A tyrosine, able both to pack and to hydrogen-bond, lies on a strand of the target site, among valines and charged side chains. The target is an AA1-like domain-containing protein from Sordariales, and the binder is a 69-residue, three-helix minibinder. All structures and binding effects here come from computation rather than measurement.

Target sequence: MHFTTFLLSSLVGICAAASSSTCTPDSYKNITSFILREYEIETIGSDSRLRGTLSVENPGTGDIYKLDRIGISVGGGVWSVCVAGRDAPLPSELVRCQYLIERRSKRIGFRFQWYCDSLLFDATVIGDLPTEICVAKTPATADGVTQTCSLPAEQKEVLLSVENIYWEEVGQTE

Starting binder: SDEEIKARAEEALELYQYEFKRLKELGKTKSDFKRLVELNARVQAGVVESPEAFEKAKAELRAFAKSLD

Each variant is compared with the reference, the best design so far, which is initially the starting binder.

## Variant 1: position 17

Is predicted binding increased, decreased or unchanged by p.Gln17Val?

Result: Essentially unchanged, so the reference stays. On helix 1, Gln17 packs against target Arg96, whereas the shorter valine has no steady contact. With several other contacts shifting too, this one appears dispensable.

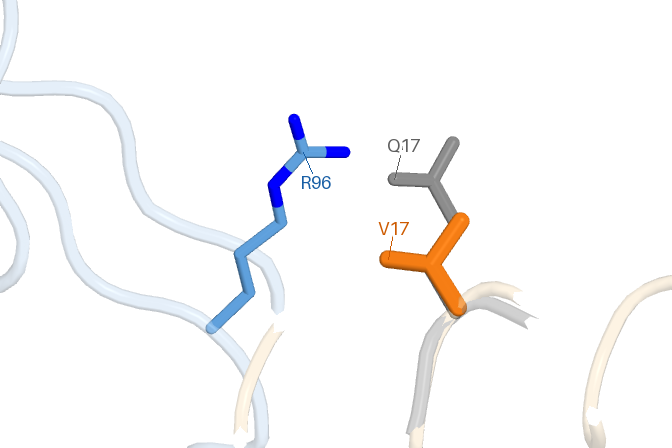
Position p.Gln17Val beside target Arg96, with the old binder overlaid on the new pose, the old side chain gray, the new one orange and target residues blue. Only one of the repeated predictions is pictured each time, with dashes for its possible hydrogen bonds; the description keeps to bonds found in a majority of the models.

## Variant 2: position 62

Should we worry that p.Arg62Glu harms binding?

Result: Yes, binding is predicted to worsen greatly, and the substitution is dropped. Arg62, on helix 3, has no steady target contact, yet the variant cannot be placed on the target with confidence. Charge reversal might disturb the binder's fold or overall electrostatics, but the contacts offer no explanation.

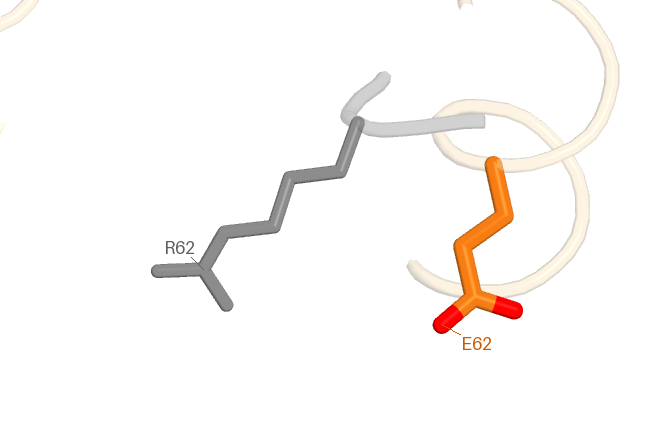
The p.Arg62Glu variant overlaid on the earlier design's pose, with no target residue near enough to draw.

## Variant 3: position 60

True or false: p.Glu60Asp is predicted to bind less tightly than the reference.

Result: False; it is predicted to bind far more tightly and becomes the reference. This helix 3 side chain keeps its charge, loses one methylene and makes no steady target contact in either form. Binder Val37 moves from target Ser92 to Val95, while binder Phe20 and Lys24 lose target Val95 and Val170, respectively. The same shifts occur without benefit in variant 1, so the gain remains unexplained.

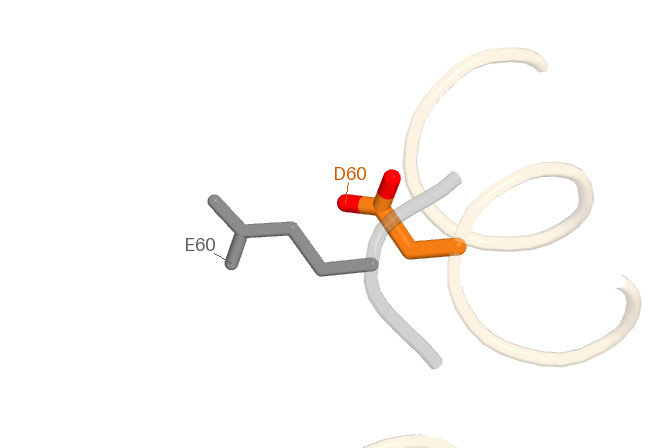
The site of p.Glu60Asp, with no target residue close enough to show.

## Variant 4: position 5

Does p.Ile5Thr gain or lose affinity relative to the reference?

Result: It loses a great deal of predicted affinity and is discarded. Ile5, on helix 1, packs against target loop residues Arg69 and Val83; the smaller, polar threonine only grazes Val83. Binder Ala9 shifts from target Val81 to Val83, and binder Leu13 loses target Arg96 and Gln98. Although binder Tyr16 gains contacts, the pattern suggests that isoleucine's hydrophobic bulk helps seat this helix.

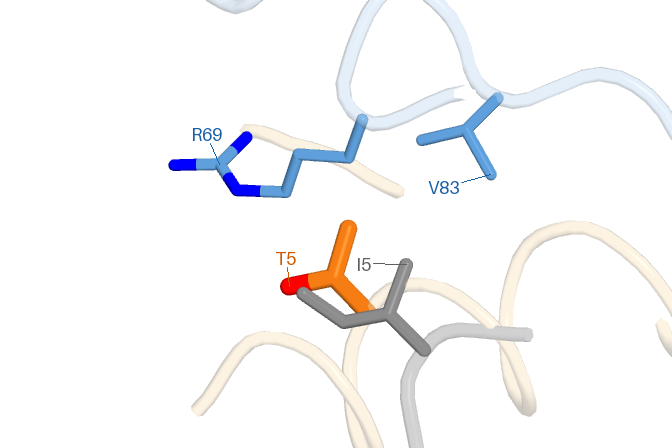
The p.Ile5Thr substitution with target Arg69 and Val83.

## Variant 5: position 20

Is p.Phe20His expected to bind the target worse?

Result: No, better, and it joins Asp60 in the new reference. Phe20, on helix 1, packs against target Leu120 and Val170. Histidine gives up Leu120 and keeps Val170, while both packing against and hydrogen-bonding to target Tyr115. A ring with polar nitrogens plausibly suits this partly polar neighbor. Binder Lys24 also regains target Val170, and binder Lys30 adds a hydrogen bond to the target's Gly171 backbone.

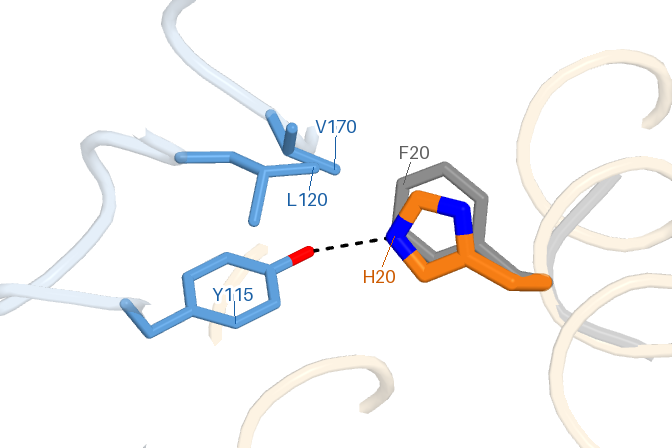
The p.Phe20His substitution with target Tyr115, Leu120 and Val170.

## Variant 6: position 13

Classify the predicted effect of p.Leu13Phe on binding: increased, decreased or unchanged.

Result: Decreased, so leucine stays. On helix 1, Leu13 packs against target Val81, Arg96 and Gln98. Phenylalanine trades Gln98 for Val95 and Cys97, and binder Gln17 gains hydrogen bonds, but binder Ala9 and Val37 lose target Val81 and Val95, respectively. The larger ring may displace its neighbors from their preferred fit.

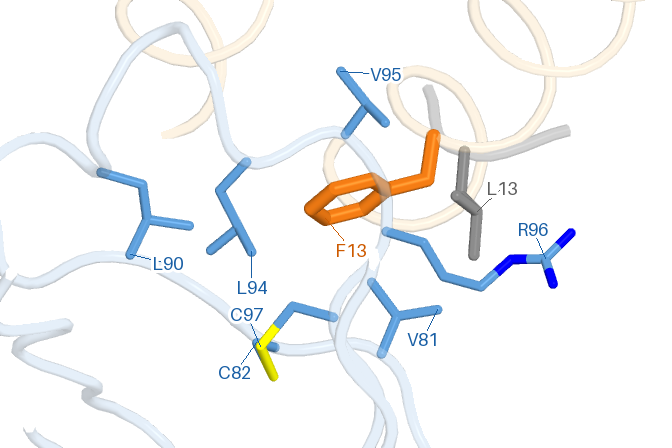
The p.Leu13Phe substitution among target Val81, Cys82, Leu90, Leu94, Val95, Arg96 and Cys97.

## Variant 7: position 17

Is there reason to fear that p.Gln17Trp spoils binding?

Result: No, it is predicted to leave binding about the same, and the reference stands. Gln17 now only brushes target Arg96. Tryptophan packs against target Val95, Arg96, Gln113 and Leu120 and hydrogen-bonds to the Val95 backbone. Since neither valine nor tryptophan changes the outcome, this position seems permissive.

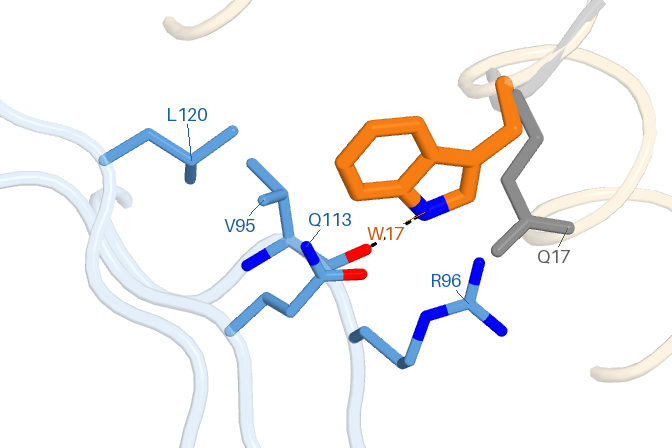
The p.Gln17Trp substitution with target Val95, Arg96, Gln113 and Leu120.

## Variant 8: position 33

True or false: p.Phe33Ser has weaker modelled binding than the reference.

Result: True, and it is not kept. Phe33, on helix 2, lies against target loop residues Val170 and Gly171, which serine scarcely reaches. Binder Lys24 and Lys30 also lose contacts with that loop. Glycine leaves the backbone open to a flat ring, so the loss of this cover is a likely cause.

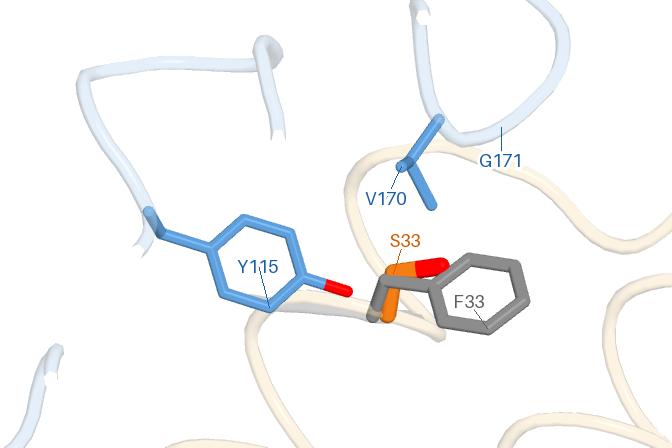
The p.Phe33Ser substitution with target Tyr115, Val170 and Gly171.

## Variant 9: position 13

Does p.Leu13Thr gain or lose predicted affinity?

Result: Neither; it is roughly conserved, and the reference keeps leucine. Threonine retains target Val81 but gives up Arg96 and Gln98. Taken with the phenylalanine variant, this suggests that the position tolerates a smaller side chain more readily than a larger one.

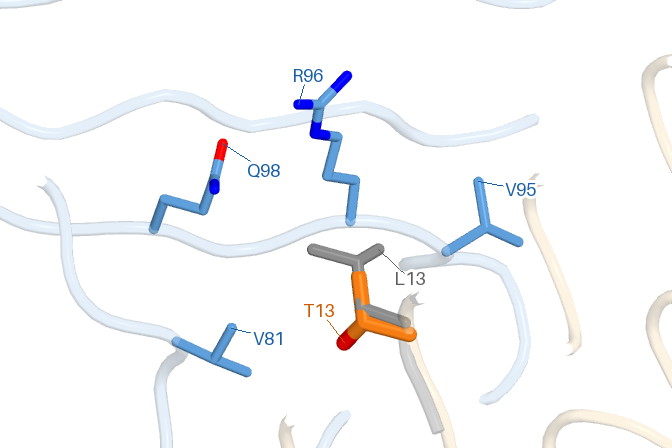
The p.Leu13Thr substitution with target Val81, Val95, Arg96 and Gln98.

## Variant 10: position 3

Will p.Glu3Arg bind worse in the model?

Result: No, about equally, so the reference holds. Neither side chain makes a steady target contact from this spot early in helix 1. Unlike the charge reversal at position 62, this one is tolerated.

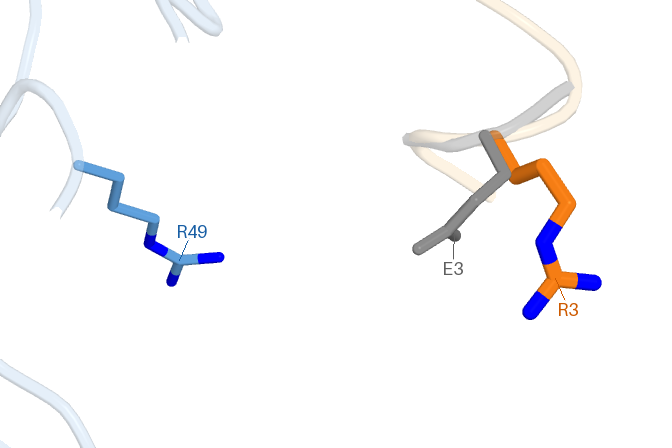
The p.Glu3Arg substitution near target Arg49.

## Variant 11: position 2

Does p.Asp2Glu increase, decrease or leave unchanged the computed binding?

Result: Binding is about unchanged, and aspartate stays. At the start of helix 1, Asp2 forms salt bridges with target Arg51 and Arg69. The longer glutamate still packs against Arg69 but makes neither bridge, suggesting that these ion pairs contribute little overall.

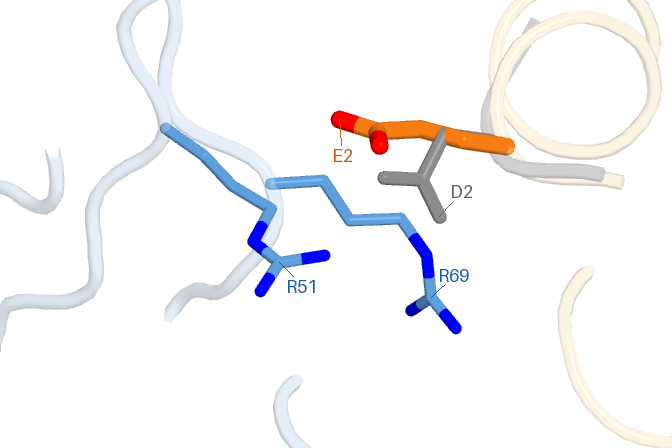
The p.Asp2Glu substitution with target Arg51 and Arg69.

## Variant 12: position 64

Should p.Phe64Trp raise concern about binding?

Result: No, predicted binding hardly moves, and the reference is retained. Neither ring on helix 3 touches the target steadily. Binder Lys24 loses its packing against target Val170 at no evident cost.

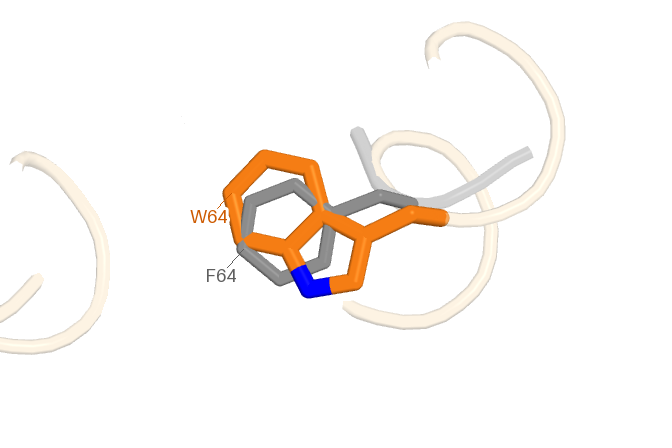
The site of p.Phe64Trp, with no target residue within drawing range.

## Variant 13: position 10

True or false: p.Glu10Gln is expected to bind less tightly than the reference.

Result: False; predicted binding is roughly equal, and glutamate remains. Both side chains pack from helix 1 against target Val81. They are similar in shape, and a nonpolar partner presumably has little use for the charge.

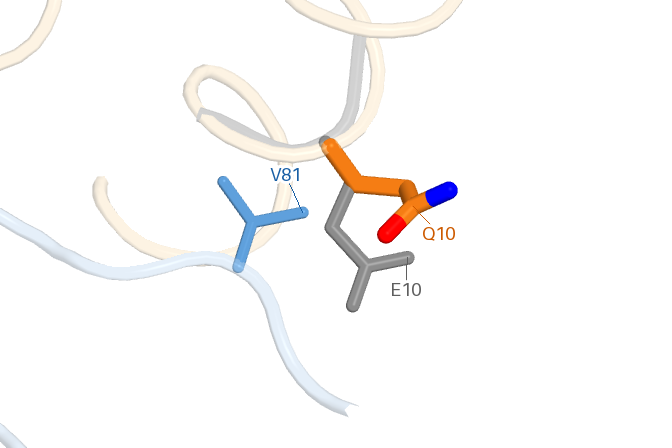
The p.Glu10Gln substitution beside target Val81.

## Variant 14: position 16

Is affinity gained or lost with p.Tyr16Phe?

Result: Neither; modelled affinity holds about level, as does the choice of reference. Both rings pack from helix 1 against target Val95, so the hydroxyl appears unnecessary. New hydrogen bonds from binder Gln17 to target Arg96 and Gln113 bring no clear benefit.

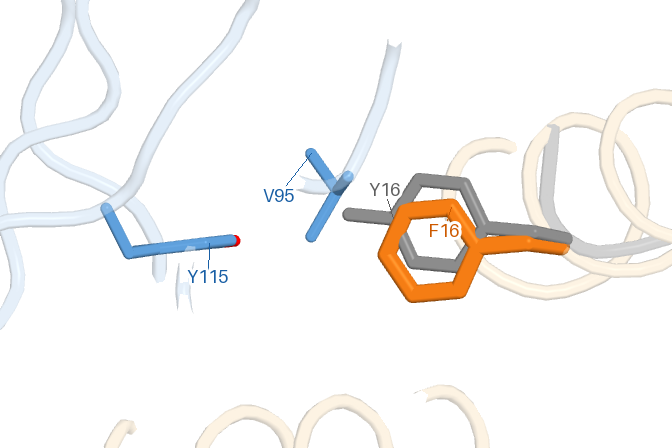
The p.Tyr16Phe substitution with target Val95 and Tyr115.

## Variant 15: position 2

Is p.Asp2Gln predicted to bind worse?

Result: No, about as well, and the reference is unaltered. Neutral glutamine forfeits both salt bridges and only skims target Leu50, Arg51, Arg69, Ile70 and Gly71. Binder Ile5 and Lys6 also stop packing against Arg69. This supports the view that Asp2's charge is optional, and hints that Ile5 matters for more than its Arg69 contact.

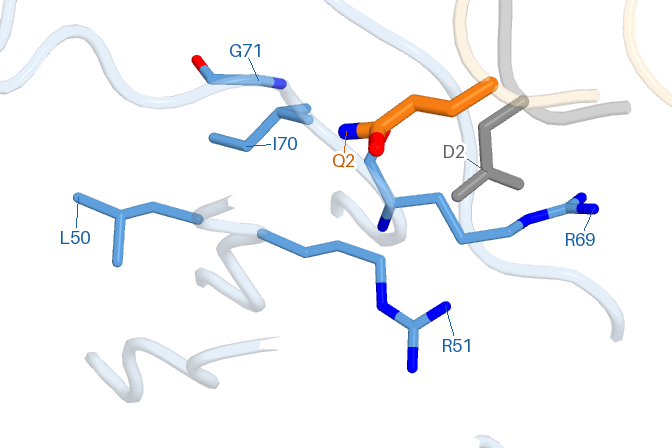
The p.Asp2Gln substitution with target Leu50, Arg51, Arg69, Ile70 and Gly71.

## Variant 16: position 37

Classify predicted binding after p.Val37Trp as increased, decreased or unchanged.

Result: Broadly unchanged, so valine stays. On helix 2, Val37 packs against target Val95 and Tyr115. Tryptophan keeps Tyr115 and exchanges Val95 for loop residues Ser92 and Glu93, while binder Lys30 loses its hydrogen bond to target Gly171. There seems to be room for bulk here, but no reward.

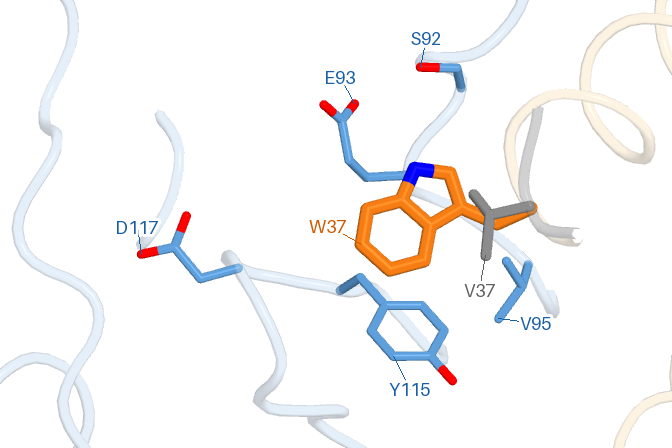
The p.Val37Trp substitution with target Ser92, Glu93, Val95, Tyr115 and Asp117.

## What the target wants

The best design is p.Phe20His+p.Glu60Asp. It is predicted to bind far better than the starting binder, with a confidently modelled interface.

Final binder: SDEEIKARAEEALELYQYEHKRLKELGKTKSDFKRLVELNARVQAGVVESPEAFEKAKADLRAFAKSLD

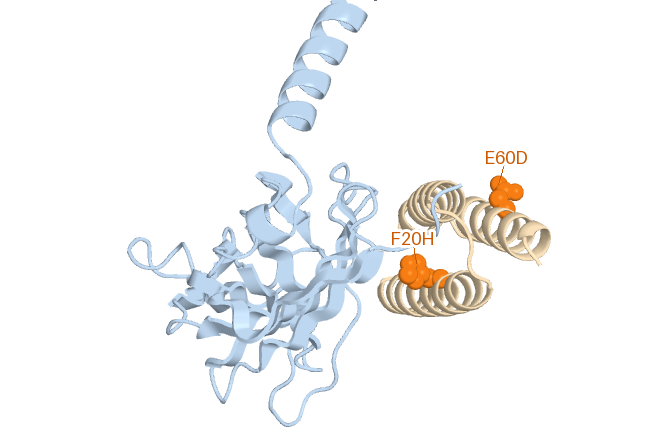
The whole final complex, with the target pale blue, the binder pale orange and the side chains changed by p.Phe20His+p.Glu60Asp as orange spheres.

The predictions favor three side chains at the interface: hydrophobic Ile5 against target Val83 and Arg69, a hydrogen-bonding ring at His20 against target Tyr115, and aromatic Phe33 over target Val170 and Gly171. Binder Lys24 and Lys30 form salt bridges with target Glu168 and Glu169, and the binder backbone at residues 28 and 30 pairs with target Gln172, though no substitution tests these directly.

Binder positions 2, 3, 10, 16, 17, 37 and 64 accept the substitutions tried without clear predicted gain, even where contacts multiply. Away from the interface, the predictions favor Asp60 and Arg62, for reasons the contacts do not reveal. They argue against small polar residues at positions 5 and 33, a bulky ring at 13, and glutamate at 62.